Nanobody design against a DUF4160 domain-containing protein

Target, a DUF4160 domain-containing protein from Actinomycetes: MGRRRVRRLTVASDRYLWSVSPNDTAPAVHLRKEGSRGELVVTFELGPGRFGPDGLLPSGMLMRTDGQVLNLNEPGVVRALLDQALAGGWAADDPTRTTLDGWDFFDAASIRP

Starting nanobody, numbered sequentially along the chain: EVQLQASGGGFVQPGGSLRLSCAASGATGTPIVMGWFRQAPGKEREFVSAIIIGRVTLHYYADSVKGRFTISRDNSKNTVYLQMNSLRAEDTATYYCAWQFVTSSGYLITYWGQGTQVTVSS

Predicted starting complex, target first:
């Protein structure tokens, strides 16, 4: 019996909880700052030129037509997504669910080999 | 139209080895994924191993088979293999190969082979 793993990511003195939701059409990374009410969801809607578990790729893996691969299970990838969201103004203390299009961050996250 | 032929299944004792083959015909272009999946009675189909063709070719394995199974490719024969060593009773399943291509429209198309039975029993 498997259960979705919630993992921790530390940025300076801040701690975030994160997990990858398996979704055949829109895999997502869920993040929340420990002790805060806000939730960040970074989604990767699949479609032409944007591939993932809707086919044969293992869970959490994404690929573009140019062959660049992104593995959402890698902490370095998740850190890059978080950094992009924070730079874009995501407020972890806001008790709302913020959903961002992860494909906007794909290049920044994929340069972390 | 791509057609996949999976073969190499059989009966084997625990600890034994088998090599599965998946030969493709009718393929135009290079697939982005060539994978092996398995389904035991009463269970959902599960991922076993894949070769992922991106800018870098990746070989990926499910945790349950890592270290025991090896996926490999023979481009000259349009064939992918799964070498299965140290087989256990829980590896008993029908094994399917599947290859995935990108269409000219940028969508995915997946071709499945017929299953080959692997039975691991004393």
């Amino acid at each position: 019996m498997g259960r979705r793993r919630v993992r921790r990511l530390t940025v300076a003195s801040d701690r975030y909880l994160w997990s990858v939701s398996p979704n055949d059409t829109a895999p997502a990374v869920h993040l929340r700052k420990e002790g805060s009410r806000g939730e960040l969801v970074v989604t990767f809607e699949l479609g032409p030129g944007r591939f993932g578990p809707d086919g044969l790729l293992p869970s959490g893996m994404l690929m573009r037509t140019d062959g660049q691969v992104l593995n959402l299970n890698e902490p370095g990838v998740v850190r890059a997504l978080l950094d992009q969201a924070l730079a874009g103004g995501w407020a972890a203390d806001d008790p709302t669910r913020t959903t961002l299009d992860g494909w906007d961050f794909f290049d920044a996250a994929s340069i972390r080999p | 139209e791509v057609q996949l032929q999976a073969s190499g299944g059989g009966f084997v004792q625990p600890g034994g080895s088998l090599r599965l083959s998946c030969a493709a015909s009718g393929a135009t272009g290079t697939p982005i994924v060539m994978g092996w999946f398995r389904q035991a009675p009463g269970k959902e189909r599960e991922f076993v191993s894949a070769i992922i063709i991106g800018r870098v070719t990746l070989h990926y394995y499910a945790d349950s088979v890592k270290g025991r199974f090896t996926i490999s490719r023979d481009n000259s024969k349009n064939t992918v293999y799964l070498q299965m060593n140290s087989l256990r009773a829980e590896d008993t399943a029908t094994y399917y190969c599947a290859w995935q291509f990108v269409t000219s429209s940028g969508y995915l198309i997946t071709y499945w082979g017929q299953g080959t039975q692997v039975t691991v029993s004393s």

All structures and binding outcomes described here were computed, not measured.

1. I52L+Y107F ranked lower than the starting sequence, which remained the working design. In the binder, I52 of CDR2 had rested against target L57, P58 and M61, and Y107 of CDR3 against target P48. Moving a side-chain branch and removing a hydroxyl are modest changes, but the variant had no reliable pose to show which mattered.

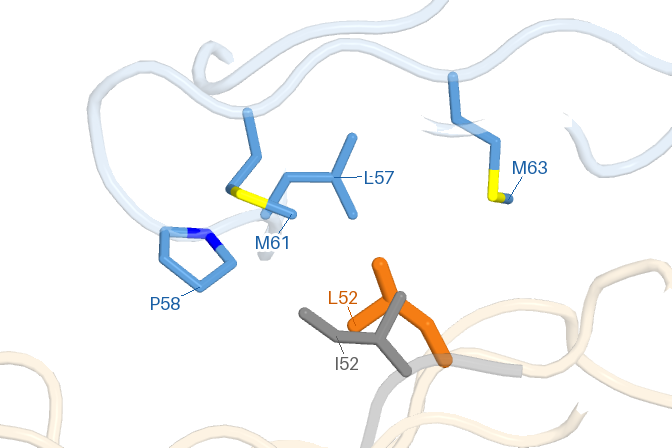
Binder edit I52L, with the old side chain in gray, the new one in orange, and target L57, P58, M61 and M63 in blue. These views use one predicted model apiece and draw its polar contacts as dashes; only those that persist from model to model count as bonds in the text.

2. I52M+V102I was far inferior by the score. Flexible methionine replaced the branched isoleucine beside target L57, P58 and M61, while CDR3 position 102, which had met target F51, grew by one carbon. The complex became uncertain, suggesting that hydrophobicity alone was not enough at one or both sites.

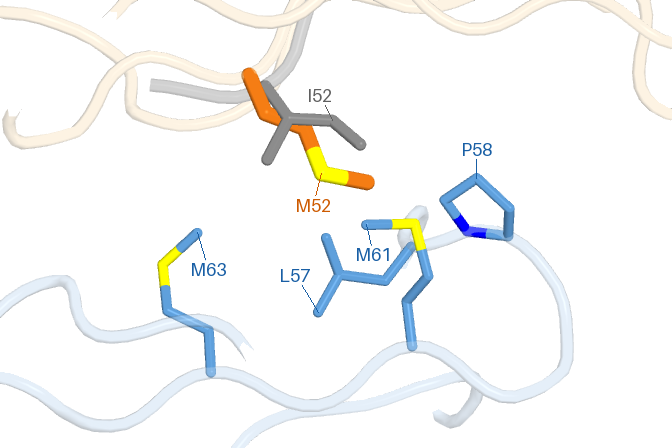
I52M, overlaid on the earlier design's pose, with target L57, P58, M61 and M63.

3. With I32T+L58W, the modelled interaction got much weaker. Binder I32 in CDR1 had lain against target F51 and M63, and binder L58 in CDR2 had grazed target V69. Threonine may have covered that nonpolar patch poorly, or tryptophan may have been too large, but no dependable pose separated these possibilities.

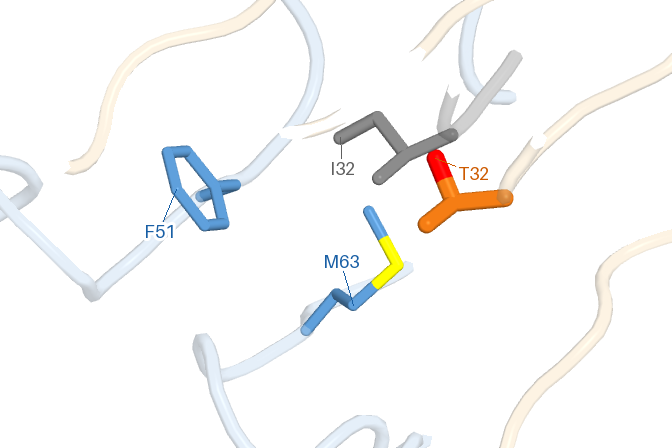
I32T beside target F51 and M63.

4. V33F+R55N ranked far lower. Binder V33 in CDR1 had contacted target L56 and L57. In CDR2, R55 had formed a salt bridge with target D66 and hydrogen bonds to Q68 and the backbones of D66 and G67. The variant could not be placed confidently, leaving crowding by phenylalanine and a poor fit for asparagine both plausible.

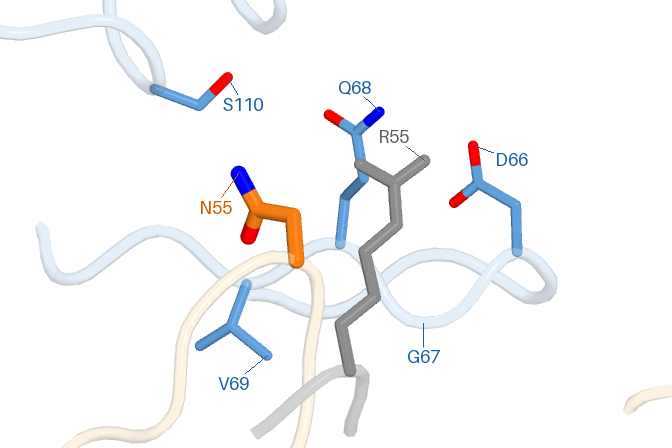
R55N with target D66, G67, Q68 and V69.

5. R55I+G106L ranked higher and became the working design. Binder I55 gave up the salt bridge and the hydrogen bonds to target D66 and Q68, but still lay against G67 and Q68 and kept the backbone hydrogen bond to G67. In CDR3, L106 retained glycine's backbone hydrogen bond to target G49 and added packing against P48, G49 and T65. Arginine's charge was thus dispensable in this pairing, and the gain may have come from burying more nonpolar surface.

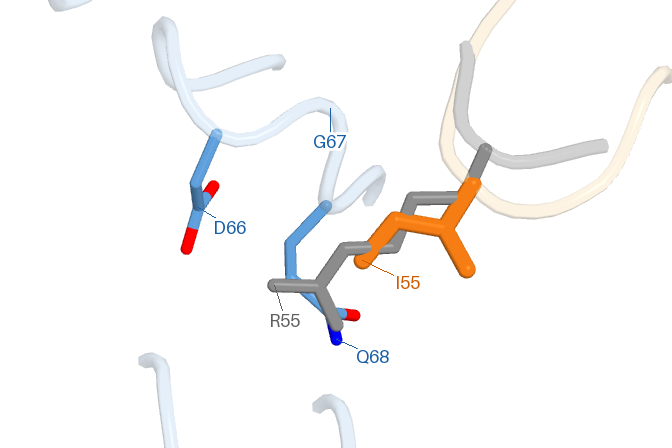
R55I with target D66, G67 and Q68.

6. W99F+Y107Q left the ranking about the same and was not kept. In CDR3, position 99 lost its faint contact with target L56, and glutamine only brushed target P48 where tyrosine had packed against it. Neither original side chain appeared essential, although opposing effects could have cancelled.

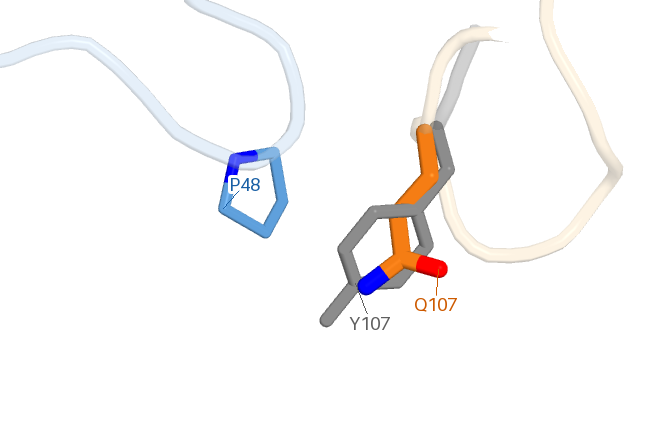
Y107Q next to target P48.

7. W99F+T110V was superior by the score, and both edits were carried forward. Binder F99 skimmed target L56 as tryptophan had, and V110 in CDR3 kept threonine's packing on that leucine. Elsewhere, binder I32 regained contact with target F51, binder L108 reached target D54 and G55, and binder L106 stopped packing against target G49. A methyl in place of threonine's hydroxyl plausibly suits a leucine neighbour, though T110V was never tried alone.

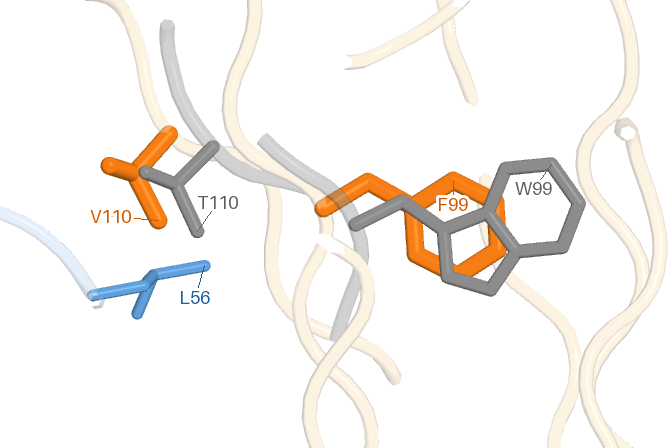
T110V and W99F with target L56.

8. I53A+A98L was expected to hurt binding greatly. Binder I53 in CDR2 had made only glancing contact with target M63, whereas A98 in CDR3 had sat against target L56, which framework residues F37 and W112 also flanked. Leucine may have overfilled that space, but without a trustworthy pose, the loss of I53 could not be excluded as the cause.

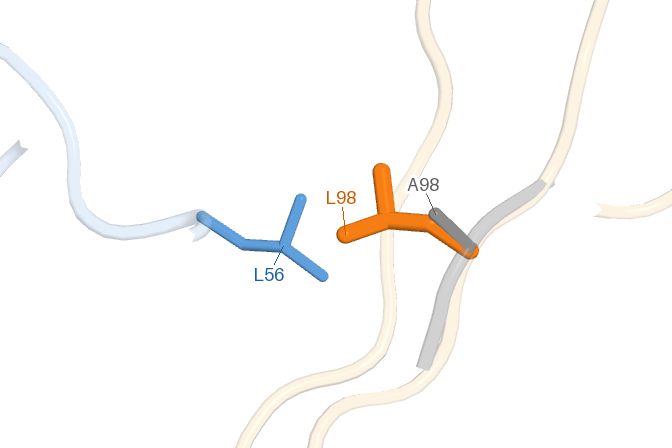
A98L, overlaid on the earlier design's pose, with target L56.

9. V33T+L58P fell far below the working design. Threonine brought a hydroxyl to where binder V33 had met target L56 and L57. Proline replaced a leucine that by then packed against target V69, and it also restricts the backbone. Either change could have disturbed the fit, and no convincing complex emerged.

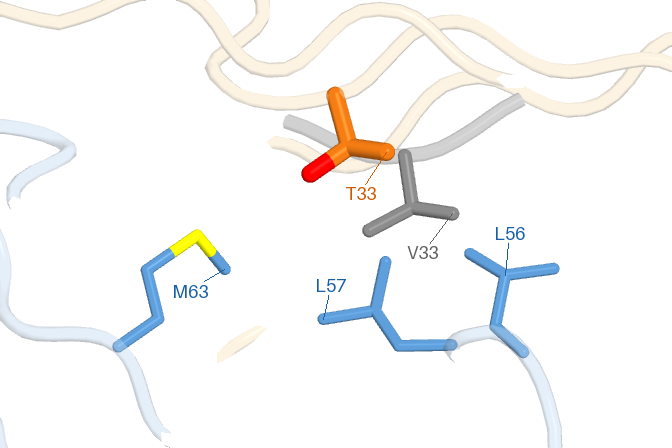
V33T with target L56, L57 and M63.

10. I52A+L106Y made the modelled interaction much weaker. Alanine removed most of the side chain that had spanned target L57, P58 and M61, while tyrosine put a rigid ring where leucine had fitted against target P48 and T65. With the pose uncertain, a gap at one site or crowding at the other remained conjecture.

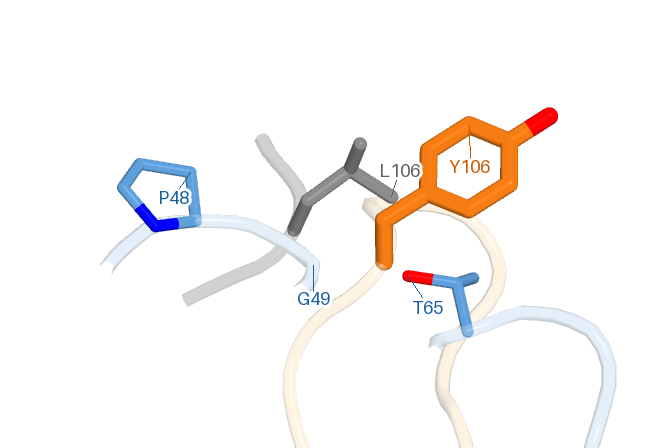
L106Y with target P48, G49 and T65.

11. G54I+F99W ranked far lower. Binder G54 in CDR2 had lightly touched target M63 and G67, as binder F99 had target L56, and the variant gave no reliable placement. Earlier designs had accommodated W99, so suspicion fell on replacing a small, flexible glycine, although that edit was not isolated.

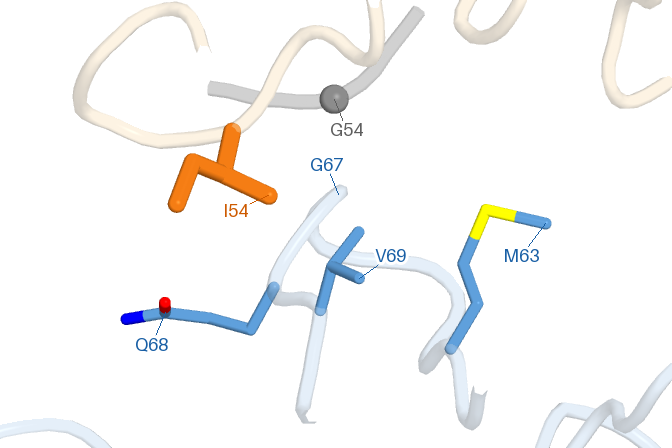
G54I with target M63, G67, Q68 and V69.

12. Y107L+V110F was markedly inferior by the score. Binder L107 preserved the contact with target P48, but F110 lay against target G55 instead of L56, and binder L108 lost its own contact with G55. The ring may have been too large for the place valine had occupied, though a cost from L107 was also possible.

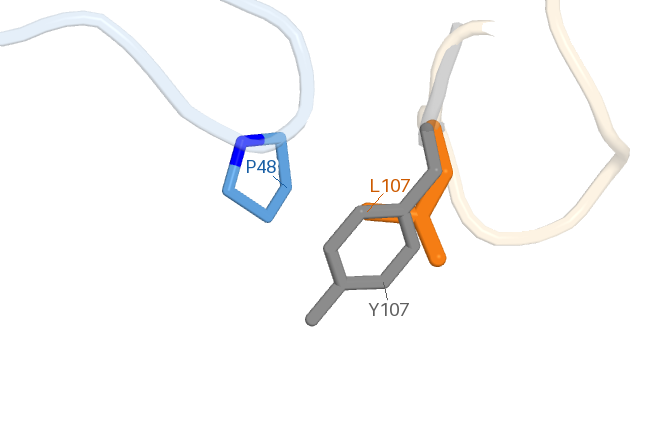
Y107L next to target P48.

13. For I55Y+S105Y, predicted binding was much weaker. Binder Y55 only grazed target D66, G67 and Q68, losing isoleucine's packing and the backbone hydrogen bond to G67. In CDR3, Y105 stayed as marginal to target P48 as serine had been, and L108 lost contact with target G55. Loosening of CDR2 was a likely, though unproven, explanation.

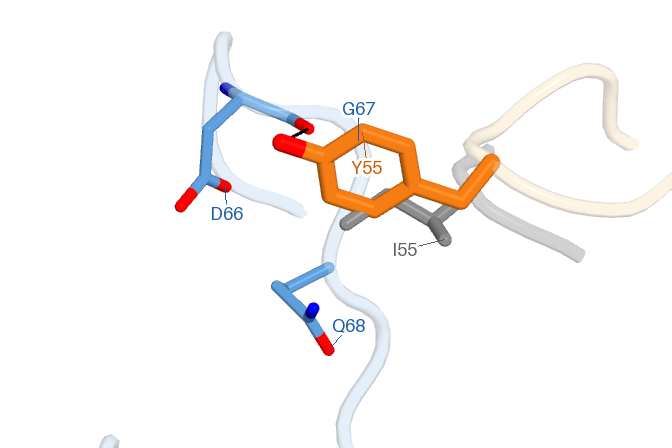
I55Y with target D66, G67 and Q68.

14. Q100S+V110F ranked far below the working design. Both CDR3 positions still packed against target L56, but serine hydrogen-bonded to the backbone of target G55, whereas glutamine had bonded to that of L56. Binder L108 also lost target D54. The shifted bond may have mattered, as may the bulk of F110, now present in two poor variants.

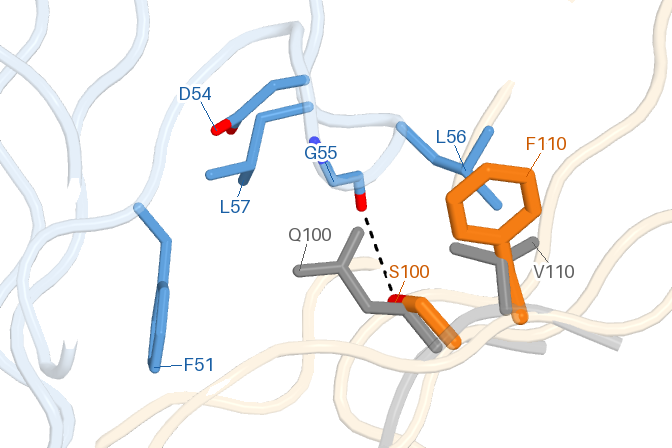
Q100S and V110F with target F51, D54, G55, L56 and L57.

15. Y107Q+L108S strengthened the modelled interaction and became the working design. Binder Q107 still rested on target P48, and S108 kept target F51 while giving up D54 and G55. These contacts did not explain the gain, but both CDR3 positions evidently accepted smaller, more polar side chains.

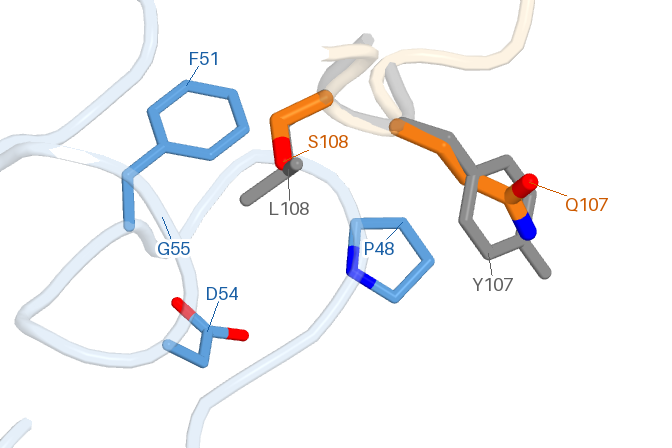
L108S and Y107Q with target P48, F51, D54 and G55.

16. I52V+V102W was far inferior by the score. Binder V52 retained target L57 and P58 but no longer reached M61, while binder W102 extended beyond target F51 to M63 and T65. Binder I55, Q100 and Q107 lost their packing against target D66, G55 and P48, respectively. Shortening one side chain while enlarging the other may have shifted the fit across the interface.

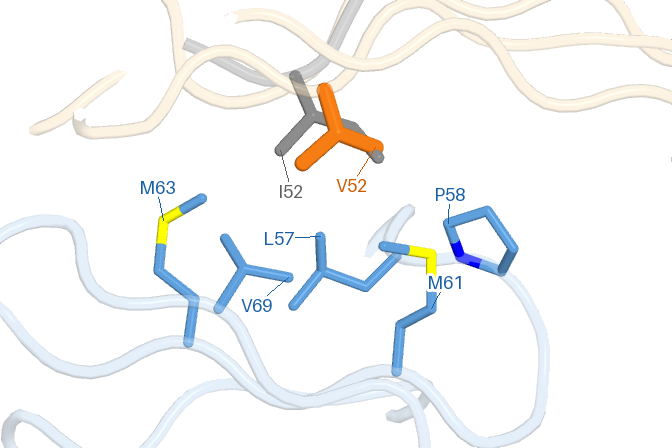
I52V with target L57, P58, M61, M63 and V69.

17. V33P+Q100M was expected to hurt binding severely. Proline removed a backbone NH where binder V33 had met target L56 and L57, and methionine lacked the amide suited to Q100's hydrogen bond with the target L56 backbone. The predicted complex was too uncertain to assign the loss to either edit.

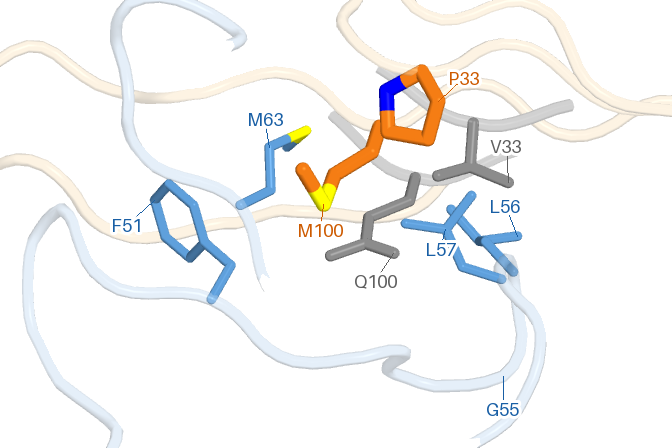
Q100M and V33P with target F51, G55, L56, L57 and M63.

The best design overall was variant 15, carrying R55I+W99F+G106L+Y107Q+L108S+T110V. It ranked far higher than the start, and its interface was predicted with moderate confidence.

Final sequence: EVQLQASGGGFVQPGGSLRLSCAASGATGTPIVMGWFRQAPGKEREFVSAIIIGIVTLHYYADSVKGRFTISRDNSKNTVYLQMNSLRAEDTATYYCAFQFVTSSLQSIVYWGQGTQVTVSS

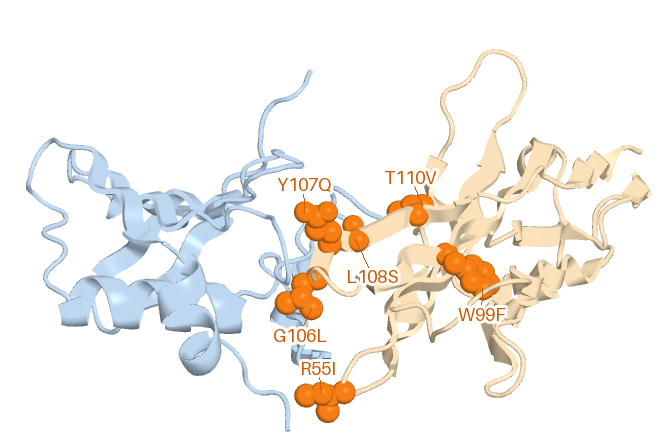
The whole final complex, with the target pale blue, the binder pale orange and side chains that differ from the start as orange spheres.

The predictions favored a closely fitted, mostly nonpolar surface around the target loop L56–P58. Binder V33, F37, A98, V110 and W112 surrounded target L56, with binder Q100 hydrogen-bonding to its backbone, while framework aromatics F47 and Y60 met target P58. Binder I52 bridged that loop and target M61, and the branched hydrophobic binder residues I32 and V102 covered target F51. At binder positions 55 and 106, isoleucine and leucine combined packing with backbone hydrogen bonds to target G67 and G49, respectively. Polar residues were acceptable at binder 107 and 108.

The predictions disfavored variants that replaced binder I52 or V33, added bulk at 54, 98 or 102, shortened Q100 or removed its amide, or put aromatic rings at 55, 106 or 110. Because every edit came in a pair, these cautions apply most firmly to the combinations tried. Overall, the predictions favored compact aliphatic packing that left the hydrogen bonds to the target backbone intact.